The target was profilin, an actin-binding protein, from Entamoeba invadens: MAWEQYVDSFLLGCEKGNGGAIVGYDGLVWSCFSNANFGLTQEEAKTLAKSAAGNIENLKTVDLIVGGKKFEITHVDTEKNCATAKHEDGGLSMYKTKKTLVIGFYANNNTTPEQNAEATYHCAKYMLDLDY

The starting design was a 77-residue, three-helix minibinder: SEERRRLEAELEAYARAFAREKQALQRELDASSDPEERERIALEIQNLKDEYRPIFLYYKKRLPSDDFYRVFFRGLQ

Co-folded model of the target and the binder:
Amino acid sequence: MAWEQYVDSFLLGCEKGNGGAIVGYDGLVWSCFSNANFGLTQEEAKTLAKSAAGNIENLKTVDLIVGGKKFEITHVDTEKNCATAKHEDGGLSMYKTKKTLVIGFYANNNTTPEQNAEATYHCAKYMLDLDY
Amino acid sequence: SEERRRLEAELEAYARAFAREKQALQRELDASSDPEERERIALEIQNLKDEYRPIFLYYKKRLPSDDFYRVFFRGLQ
Repeated sequence: MAWEQYVDSFLLGCEKGNGGAIVGYDGLVWSCFSNANFGLTQEEAKTLAKSAAGNIENLKTVDLIVGGKKFEITHVDTEKNCATAKHEDGGLSMYKTKKTLVIGFYANNNTTPEQNAEATYHCAKYMLDLDY
Repeated sequence: SEERRRLEAELEAYARAFAREKQALQRELDASSDPEERERIALEIQNLKDEYRPIFLYYKKRLPSDDFYRVFFRGLQ
């Protein structure tokens, strides 16, 4: 299955600022895409996924680094298995599936935190419906 | 409604076409070792995304969010 196409959902949020990843809790990168000035790297995505593996709340205990910049957690929801974070120039949404962490990020532009979370949530939900 | 069914069918067809076109270009990129050819193919992939973006935004505005994404991701498979 070509997982690269699932991160294309982030095309809807922004022309230039969106990126995303799907990363296994074991650190295997299923897909990673970035076209922003400070893009999410595969190593950053692996670190986030491994940190979230047991419990989404574990993300509160680590430095959230995307594109070399530190993001601050803004919300964690253990019932929905998701978290959001922000930096002055952008934000992230992270949703856990059975096997992966789905990461959506945006740079400050016309994309809102809600739009980014919506796109990220739907990618994760689709994977959960397929038992991933 | 009949209009919703039509919009969903159109969206799924566009998503499927996008996925197939992108996969074909990605295979071509993966098979190339020529830096100039790789750059041209990468540009073609970006152009493809730019061409489809307004199409997908059209449907996103006209469908409930859950229906849009369900159909969009189904088409990408």

The site lay mainly on two target helices. One presented Tyr6, Asp8, Ser9 and Leu12, and the other Glu118, His122 and Tyr126. The binder laid its third helix across both, while Lys22 and Lys49, on its first and second helices, formed salt bridges with the target's Asp8.

All structures and binding effects described here were computed, not measured. Each mutant of the binder was compared with the parent sequence, meaning the best design up to that point.

## Mutant 1: F18K+R53V+R70Y

Phe18 had no steady contact, Arg53 grazed the target around Leu11 and Glu15, and Arg70 brushed its Tyr126. The calculation strongly disfavored this mutant. No reliable binding pose emerged, which such light contacts did little to explain.

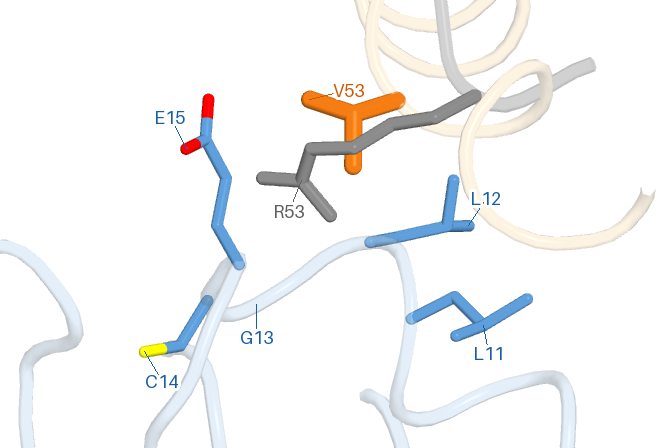
R53V, overlaid on the parent's pose near target Leu11 through Glu15, with the old side chain gray, the new one orange and the target blue. Each close-up shows one of several predicted models, with close polar atoms joined by dashes; some don't hold up in repeat predictions, and the text doesn't count them.

## Mutant 2: Q23R+E44A+Y69W

Tyr69 packed against the target's Glu118, Ala119 and His122. Gln23 only skimmed target Gln5, and Glu44 had no lasting partner. This mutant ranked better and became the parent sequence.

Trp69 kept the tyrosine's contacts, hydrogen-bonded to Glu118 and reached target Ser9 and Leu12, although binder Asp66 stopped packing on His122. The larger indole probably helped by spanning both target helices, since the other mutations added no contacts.

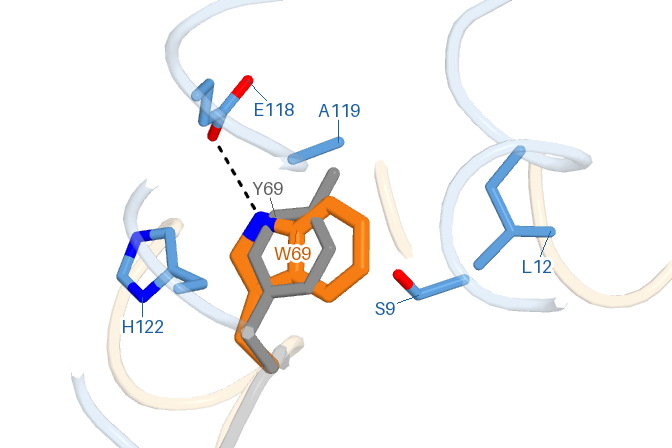
Y69W with target Ser9, Leu12, Glu118, Ala119 and His122.

## Mutant 3: F56L+F68N+L76A

Phe56 and Phe68 both rested on the target's Leu12, and Leu76 on its Gln5. The mutant scored far below the parent and could not be placed with confidence. Shrinking these side chains together may have stripped the hydrophobic cover around Leu12.

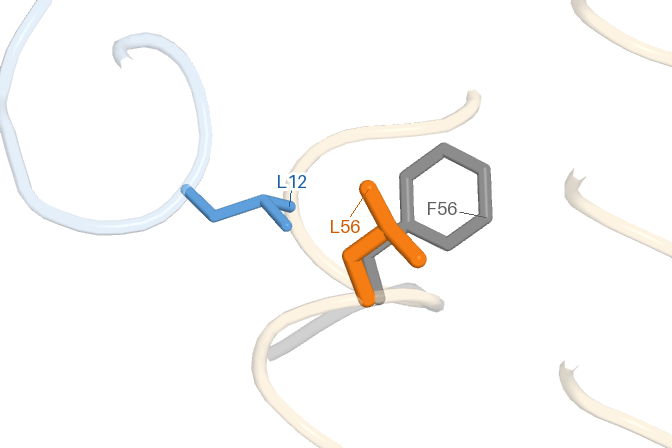
F56L, overlaid on the parent's pose beside target Leu12.

## Mutant 4: Q26H+F72T+R74M

Gln26 packed on the target's Glu4, Phe72 covered its Ser9 and Leu12, and Arg74 grazed its Tyr126. This combination underperformed in silico. His26 hydrogen-bonded to Glu4, but Thr72 hardly reached Ser9 and Met74 had no steady contact. Lost packing at position 72 plausibly outweighed the new bond.

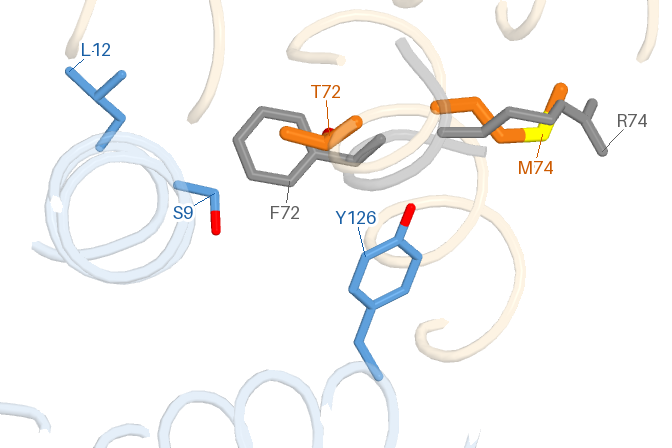
F72T and R74M with target Ser9, Leu12 and Tyr126.

## Mutant 5: F18Y+K60L+F73M

Phe18 lay against the target's Asp8, and Lys60 formed a salt bridge with its Glu118. Phe73 nestled among target Tyr6, Ser9, His122, Cys123 and Tyr126. The mutant ranked far worse, with no dependable pose. Losing the charge pair or the ring's broad packing could have contributed.

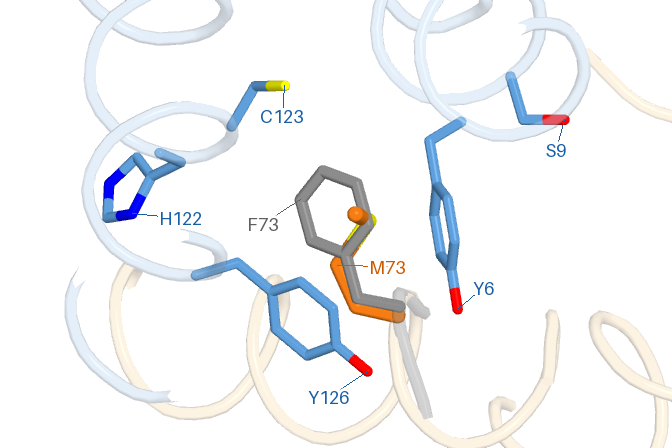
F73M with target Tyr6, Ser9, His122, Cys123 and Tyr126.

## Mutant 6: K22R+R70Y+F72L

Lys22 formed salt bridges with the target's Glu4 and Asp8, Arg70 had no steady partner, and Phe72 packed on target Ser9 and Leu12. The calculation favored this mutant, making it the new parent sequence.

Arg22 kept only the Asp8 bridge and Leu72 only the Ser9 packing, but Tyr70 settled against target Tyr126 and binder Lys49 now packed on Asp8. The aromatic pairing may have helped, although R70Y had not rescued mutant 1.

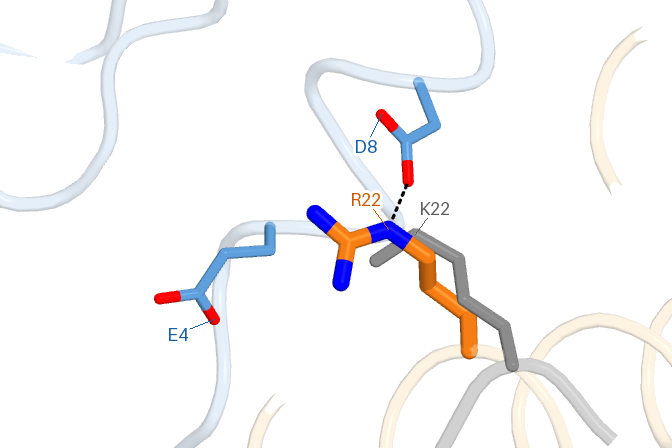
K22R with target Glu4 and Asp8.

## Mutant 7: R22E+L57R+F73V

Arg22 paired with the target's Asp8, Leu57 brushed its Leu12, and Phe73 sat between its Tyr6 and His122. The result fell far below the parent, and no convincing complex formed. Glu22 would have put a negative charge beside Asp8, making repulsion a reasonable suspect.

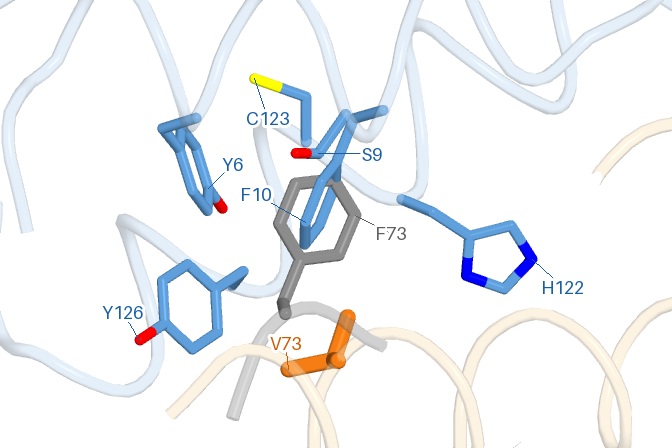
F73V with target Tyr6, Ser9, Phe10, His122, Cys123 and Tyr126.

## Mutant 8: L11Q+R22K+F73L

Binder Leu11 had no steady target contact, Arg22 bridged to target Asp8, and Phe73 held the same spot between the target helices. This mutant was heavily disfavored and its placement was uncertain. Lysine had served at position 22 before, so suspicion fell more on the other mutations.

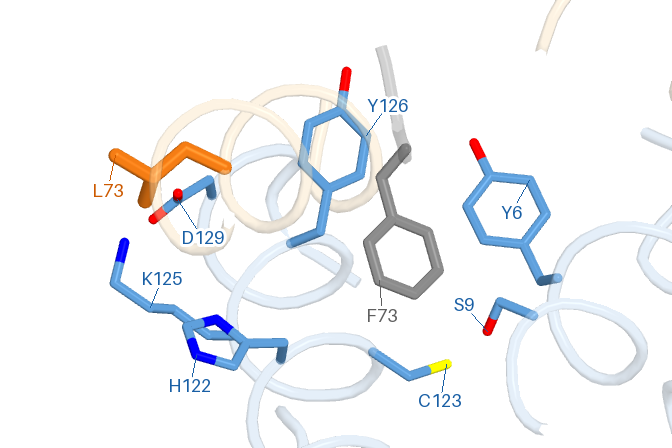
F73L, overlaid on the parent's pose near target Tyr6, Ser9, His122, Cys123 and Tyr126.

## Mutant 9: F56Y+L72A+R74E

Phe56 packed on the target's Leu12, Leu72 packed on its Ser9, and Arg74 skimmed its Tyr126. In silico, the mutant underperformed badly, yielding no trustworthy pose. Like threonine earlier, alanine may have been too small for position 72.

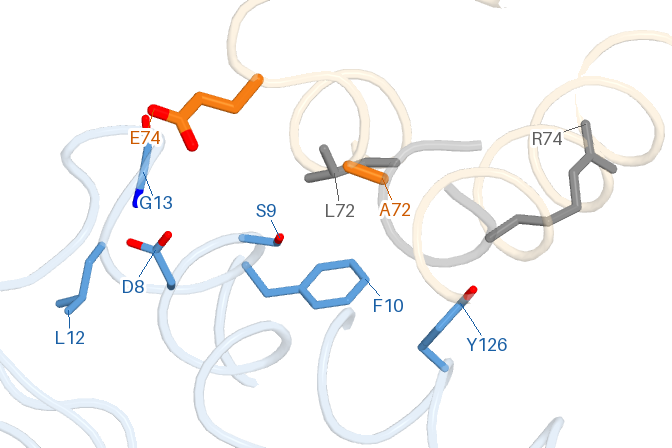
L72A and R74E with target Asp8, Ser9, Leu12 and Tyr126.

## Mutant 10: K49R+S65A+F73L

Lys49 formed a salt bridge with the target's Asp8 and packed on its Phe33. Ser65 hydrogen-bonded to target Glu118, and Phe73 still lay between the target helices. This mutant scored far above the parent and replaced it.

Arg49 kept the bridge and the Phe33 contact while reaching target Leu11. Nearby, binder Arg53 gained packing on target Glu15, and Leu57 on Cys14 and Glu15. Ala65 gave up the hydrogen bond, and Leu73 packed only on Tyr126.

The gain probably came from a closer fit of the binder's second helix. F73L had also appeared in mutant 8, so its effect could not be judged apart from its companions.

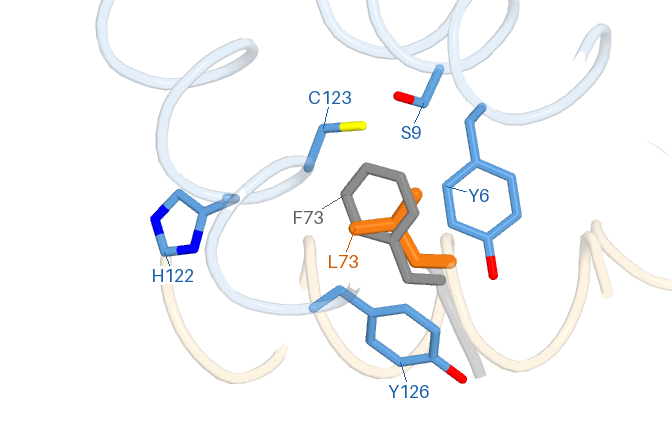
F73L with target Tyr6, Ser9, His122, Cys123 and Tyr126.

## Mutant 11: L11Q+E21Q+D66E

Binder Leu11 and Glu21 had no steady contacts, and Asp66 only grazed the target's His122. The mutant ranked far worse. None of the new residues engaged the target, yet the pose shifted, and the second helix lost contacts with target Leu11 and Gly13. L11Q, shared with mutant 8, may have disturbed the binder's own packing.

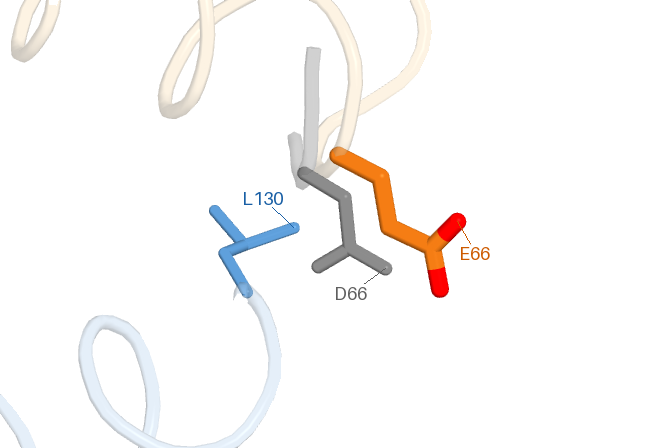
D66E near target Leu130, with the parent overlaid on the mutant's pose.

## Mutant 12: F68Y+L73E+L76M

Phe68 rested on the target's Gly13, Leu73 on its Tyr126, and Leu76 on its Gln5, Ser9 and Leu12. The calculation disfavored the mutant by a wide margin.

Glu73 hydrogen-bonded to Ser9 and Met76 made a backbone hydrogen bond to Gln5, but Tyr68 hardly touched the target and Met76 left Leu12. The polar gains apparently could not offset the lost packing and a charge among aromatic rings.

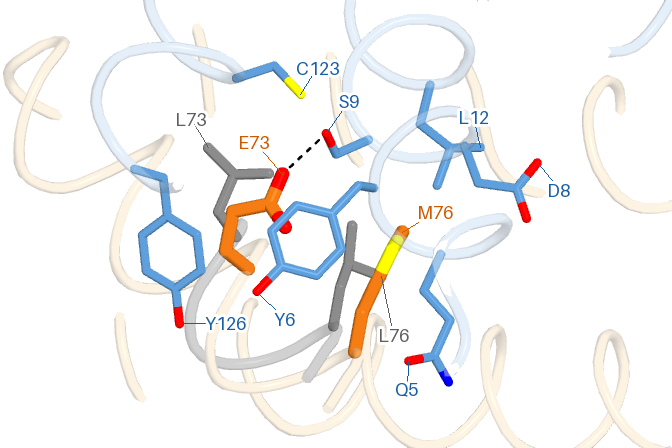
L73E and L76M with target Gln5, Tyr6, Ser9, Leu12 and Tyr126.

## Mutant 13: R22A+L57F+L76M

Arg22 packed on the target's Gln5 and bridged to its Asp8. Leu57 lay along target Gly13, Cys14 and Glu15, and Leu76 spanned Gln5, Ser9 and Leu12. This mutant scored far below the parent. Ala22 lost the salt bridge, Phe57 kept only Glu15 and Met76 only Gln5, so each may have contributed.

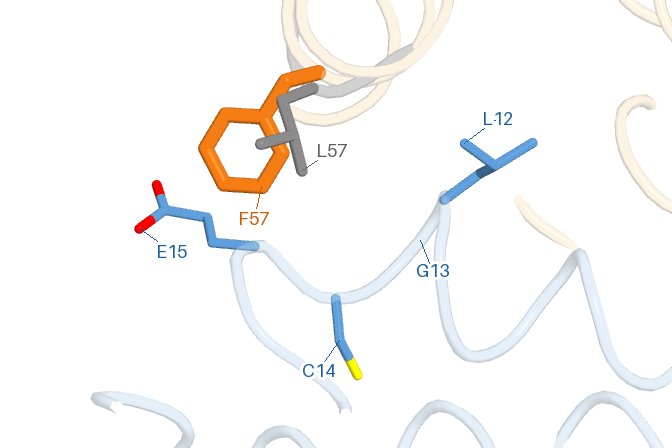
L57F with target Leu12 through Glu15.

## Mutant 14: F18L+R74V+L76M

Phe18 packed on the target's Asp8 and Leu12, Arg74 on its Tyr126, and Leu76 on its Gln5, Ser9 and Leu12. The mutant greatly underperformed in silico. Val74 still met Tyr126, but Leu18 lost steady contact and Met76 held only Gln5. Both losses uncovered Leu12, a likely cost.

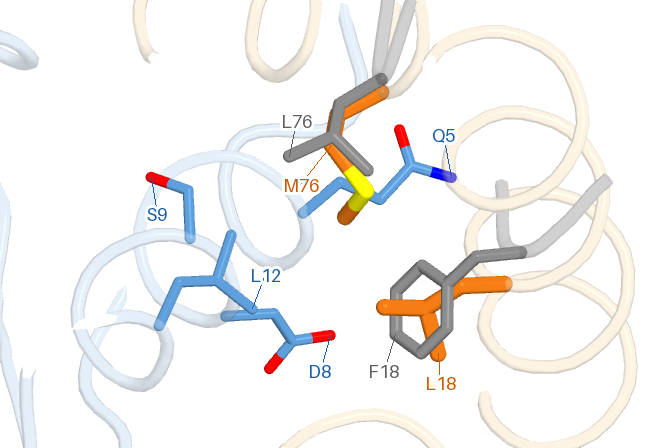
L76M and F18L with target Gln5, Asp8, Ser9 and Leu12.

## Mutant 15: A19M+Q46Y+L76Q

Ala19 brushed the target's Gln5, Gln46 skimmed its Phe33 and Asn35, and Leu76 covered its Gln5, Ser9 and Leu12. The ranking was much worse.

Met19 packed on Gln5, but Tyr46 found no partner, Gln76 made only glancing contacts, and the second helix lost packing. Polar glutamine seemed a poor substitute for leucine beside Leu12.

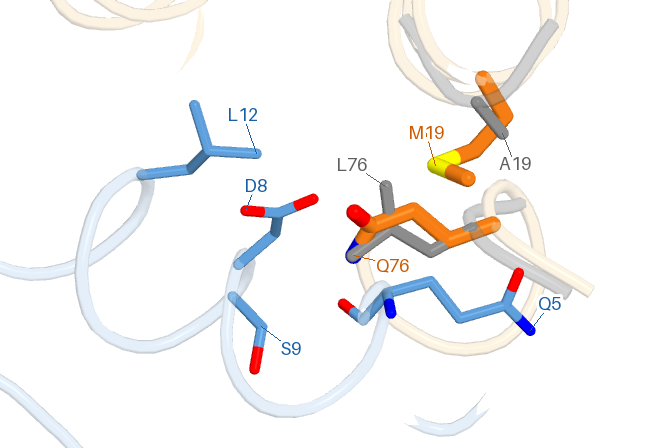
L76Q and A19M with target Gln5, Asp8, Ser9 and Leu12.

## Mutant 16: D66Q+L73T+R74L

Asp66 grazed the target's His122, while Leu73 and Arg74 both packed on its Tyr126. This mutant was strongly disfavored. Only Thr73 among the new residues stayed in contact, with Tyr126. Elsewhere some contacts formed, but Arg49 left target Leu11 and Trp69 left Ser9, suggesting a less snug fit.

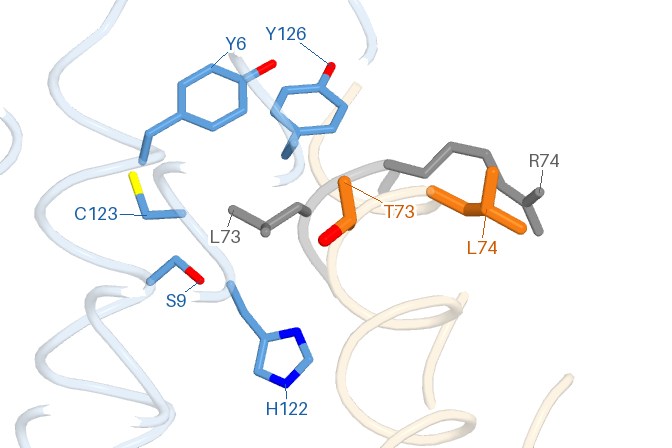
L73T and R74L with target Tyr6, Ser9, His122, Cys123 and Tyr126.

## Mutant 17: A19S+L73V+Q77Y

Ala19 skimmed the target's Gln5 and Leu73 packed on its Tyr126. The terminal Gln77 hydrogen-bonded to target Tyr6 and packed on Tyr6 and Tyr126. The mutant scored far below the parent.

Ser19 hydrogen-bonded to Gln5, Val73 added target Phe10, and Tyr77 added Leu130. However, binder Arg53 lost its hold on the target's Leu11 backbone and Leu12, which may have mattered more.

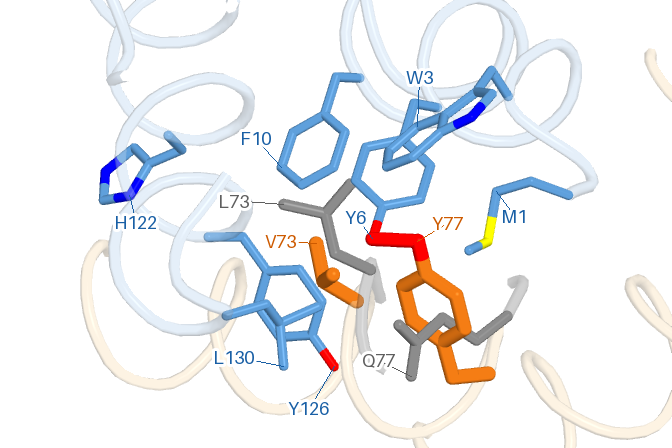
Q77Y and L73V with target Tyr6, Phe10, Tyr126 and Leu130.

## Mutant 18: R22M+K60I+Q77M

Arg22 bridged to the target's Asp8, Lys60 hydrogen-bonded to its Gly13 backbone, and Gln77 bonded to its Tyr6. This mutant ranked far worse and had no credible pose. The nonpolar replacements could not supply those bonds, which probably left the binder poorly anchored.

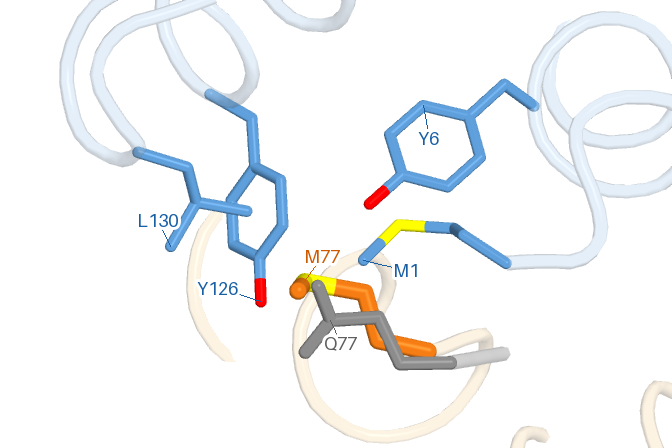
Q77M, overlaid on the parent's pose near target Met1, Tyr6, Tyr126 and Leu130.

## Mutant 19: R49F+F56N+W69R

Arg49 paired with the target's Asp8 and packed on its Leu11 and Phe33. Phe56 covered target Leu12, and Trp69 stretched from Ser9 to His122. The calculation sharply disfavored the mutant and placed it without confidence. Removing a salt bridge and two interface rings together was probably too much.

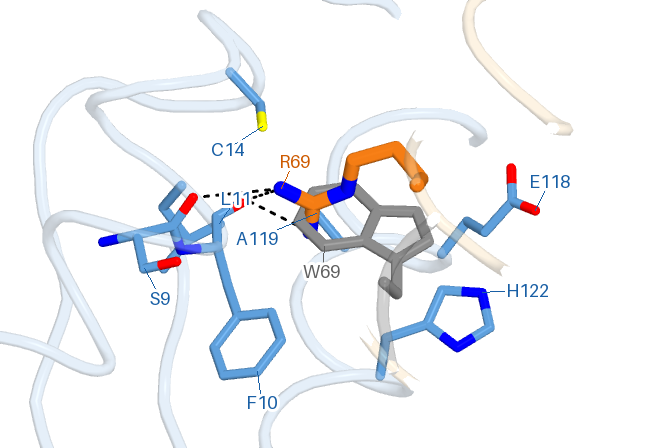
W69R with target Ser9, Glu118, Ala119 and His122.

## What this profilin wanted

Mutant 10 was the best design overall: SEERRRLEAELEAYARAFARERRALQRELDASSDPEERERIALAIQNLRDEYRPIFLYYKKRLPADDFWYVLLRGLQ

It carried Q23R+E44A+K22R+K49R+S65A+Y69W+R70Y+F72L+F73L, ranked far better than the start, and had a confidently predicted interface.

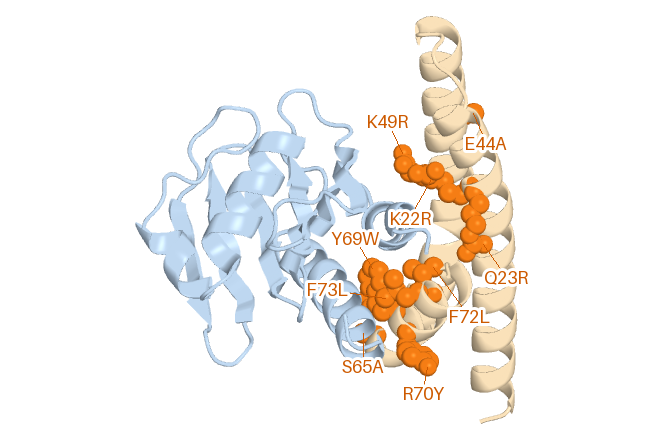
The final complex, with the target pale blue, the binder pale orange and the side chains that differ from the start as orange spheres.

Because mutations always came in groups, the lessons for individual positions were inferences. The predictions favored positive side chains at binder positions 22 and 49, both paired with the target's Asp8. They also favored hydrophobic cover from target Ser9 to Glu15, supplied by Phe18, Phe56, Leu57, Phe68, Leu72 and Leu76.

Binder Trp69 spanned the two target helices, while Tyr70, Leu73 and Arg74 gathered around target Tyr126. Hydrogen bonds ran from binder Arg53 and Lys60 to the target's backbone, and from Gln77 to its Tyr6.

The predictions argued against removing or reversing the charges facing Asp8, shrinking the residues around target Leu12, or making them polar. Mutants that replaced binder Leu76, even with methionine, all ranked far worse, as did those with glutamine at binder position 11. New contacts were favored only when the broad fit along the target's first helix survived.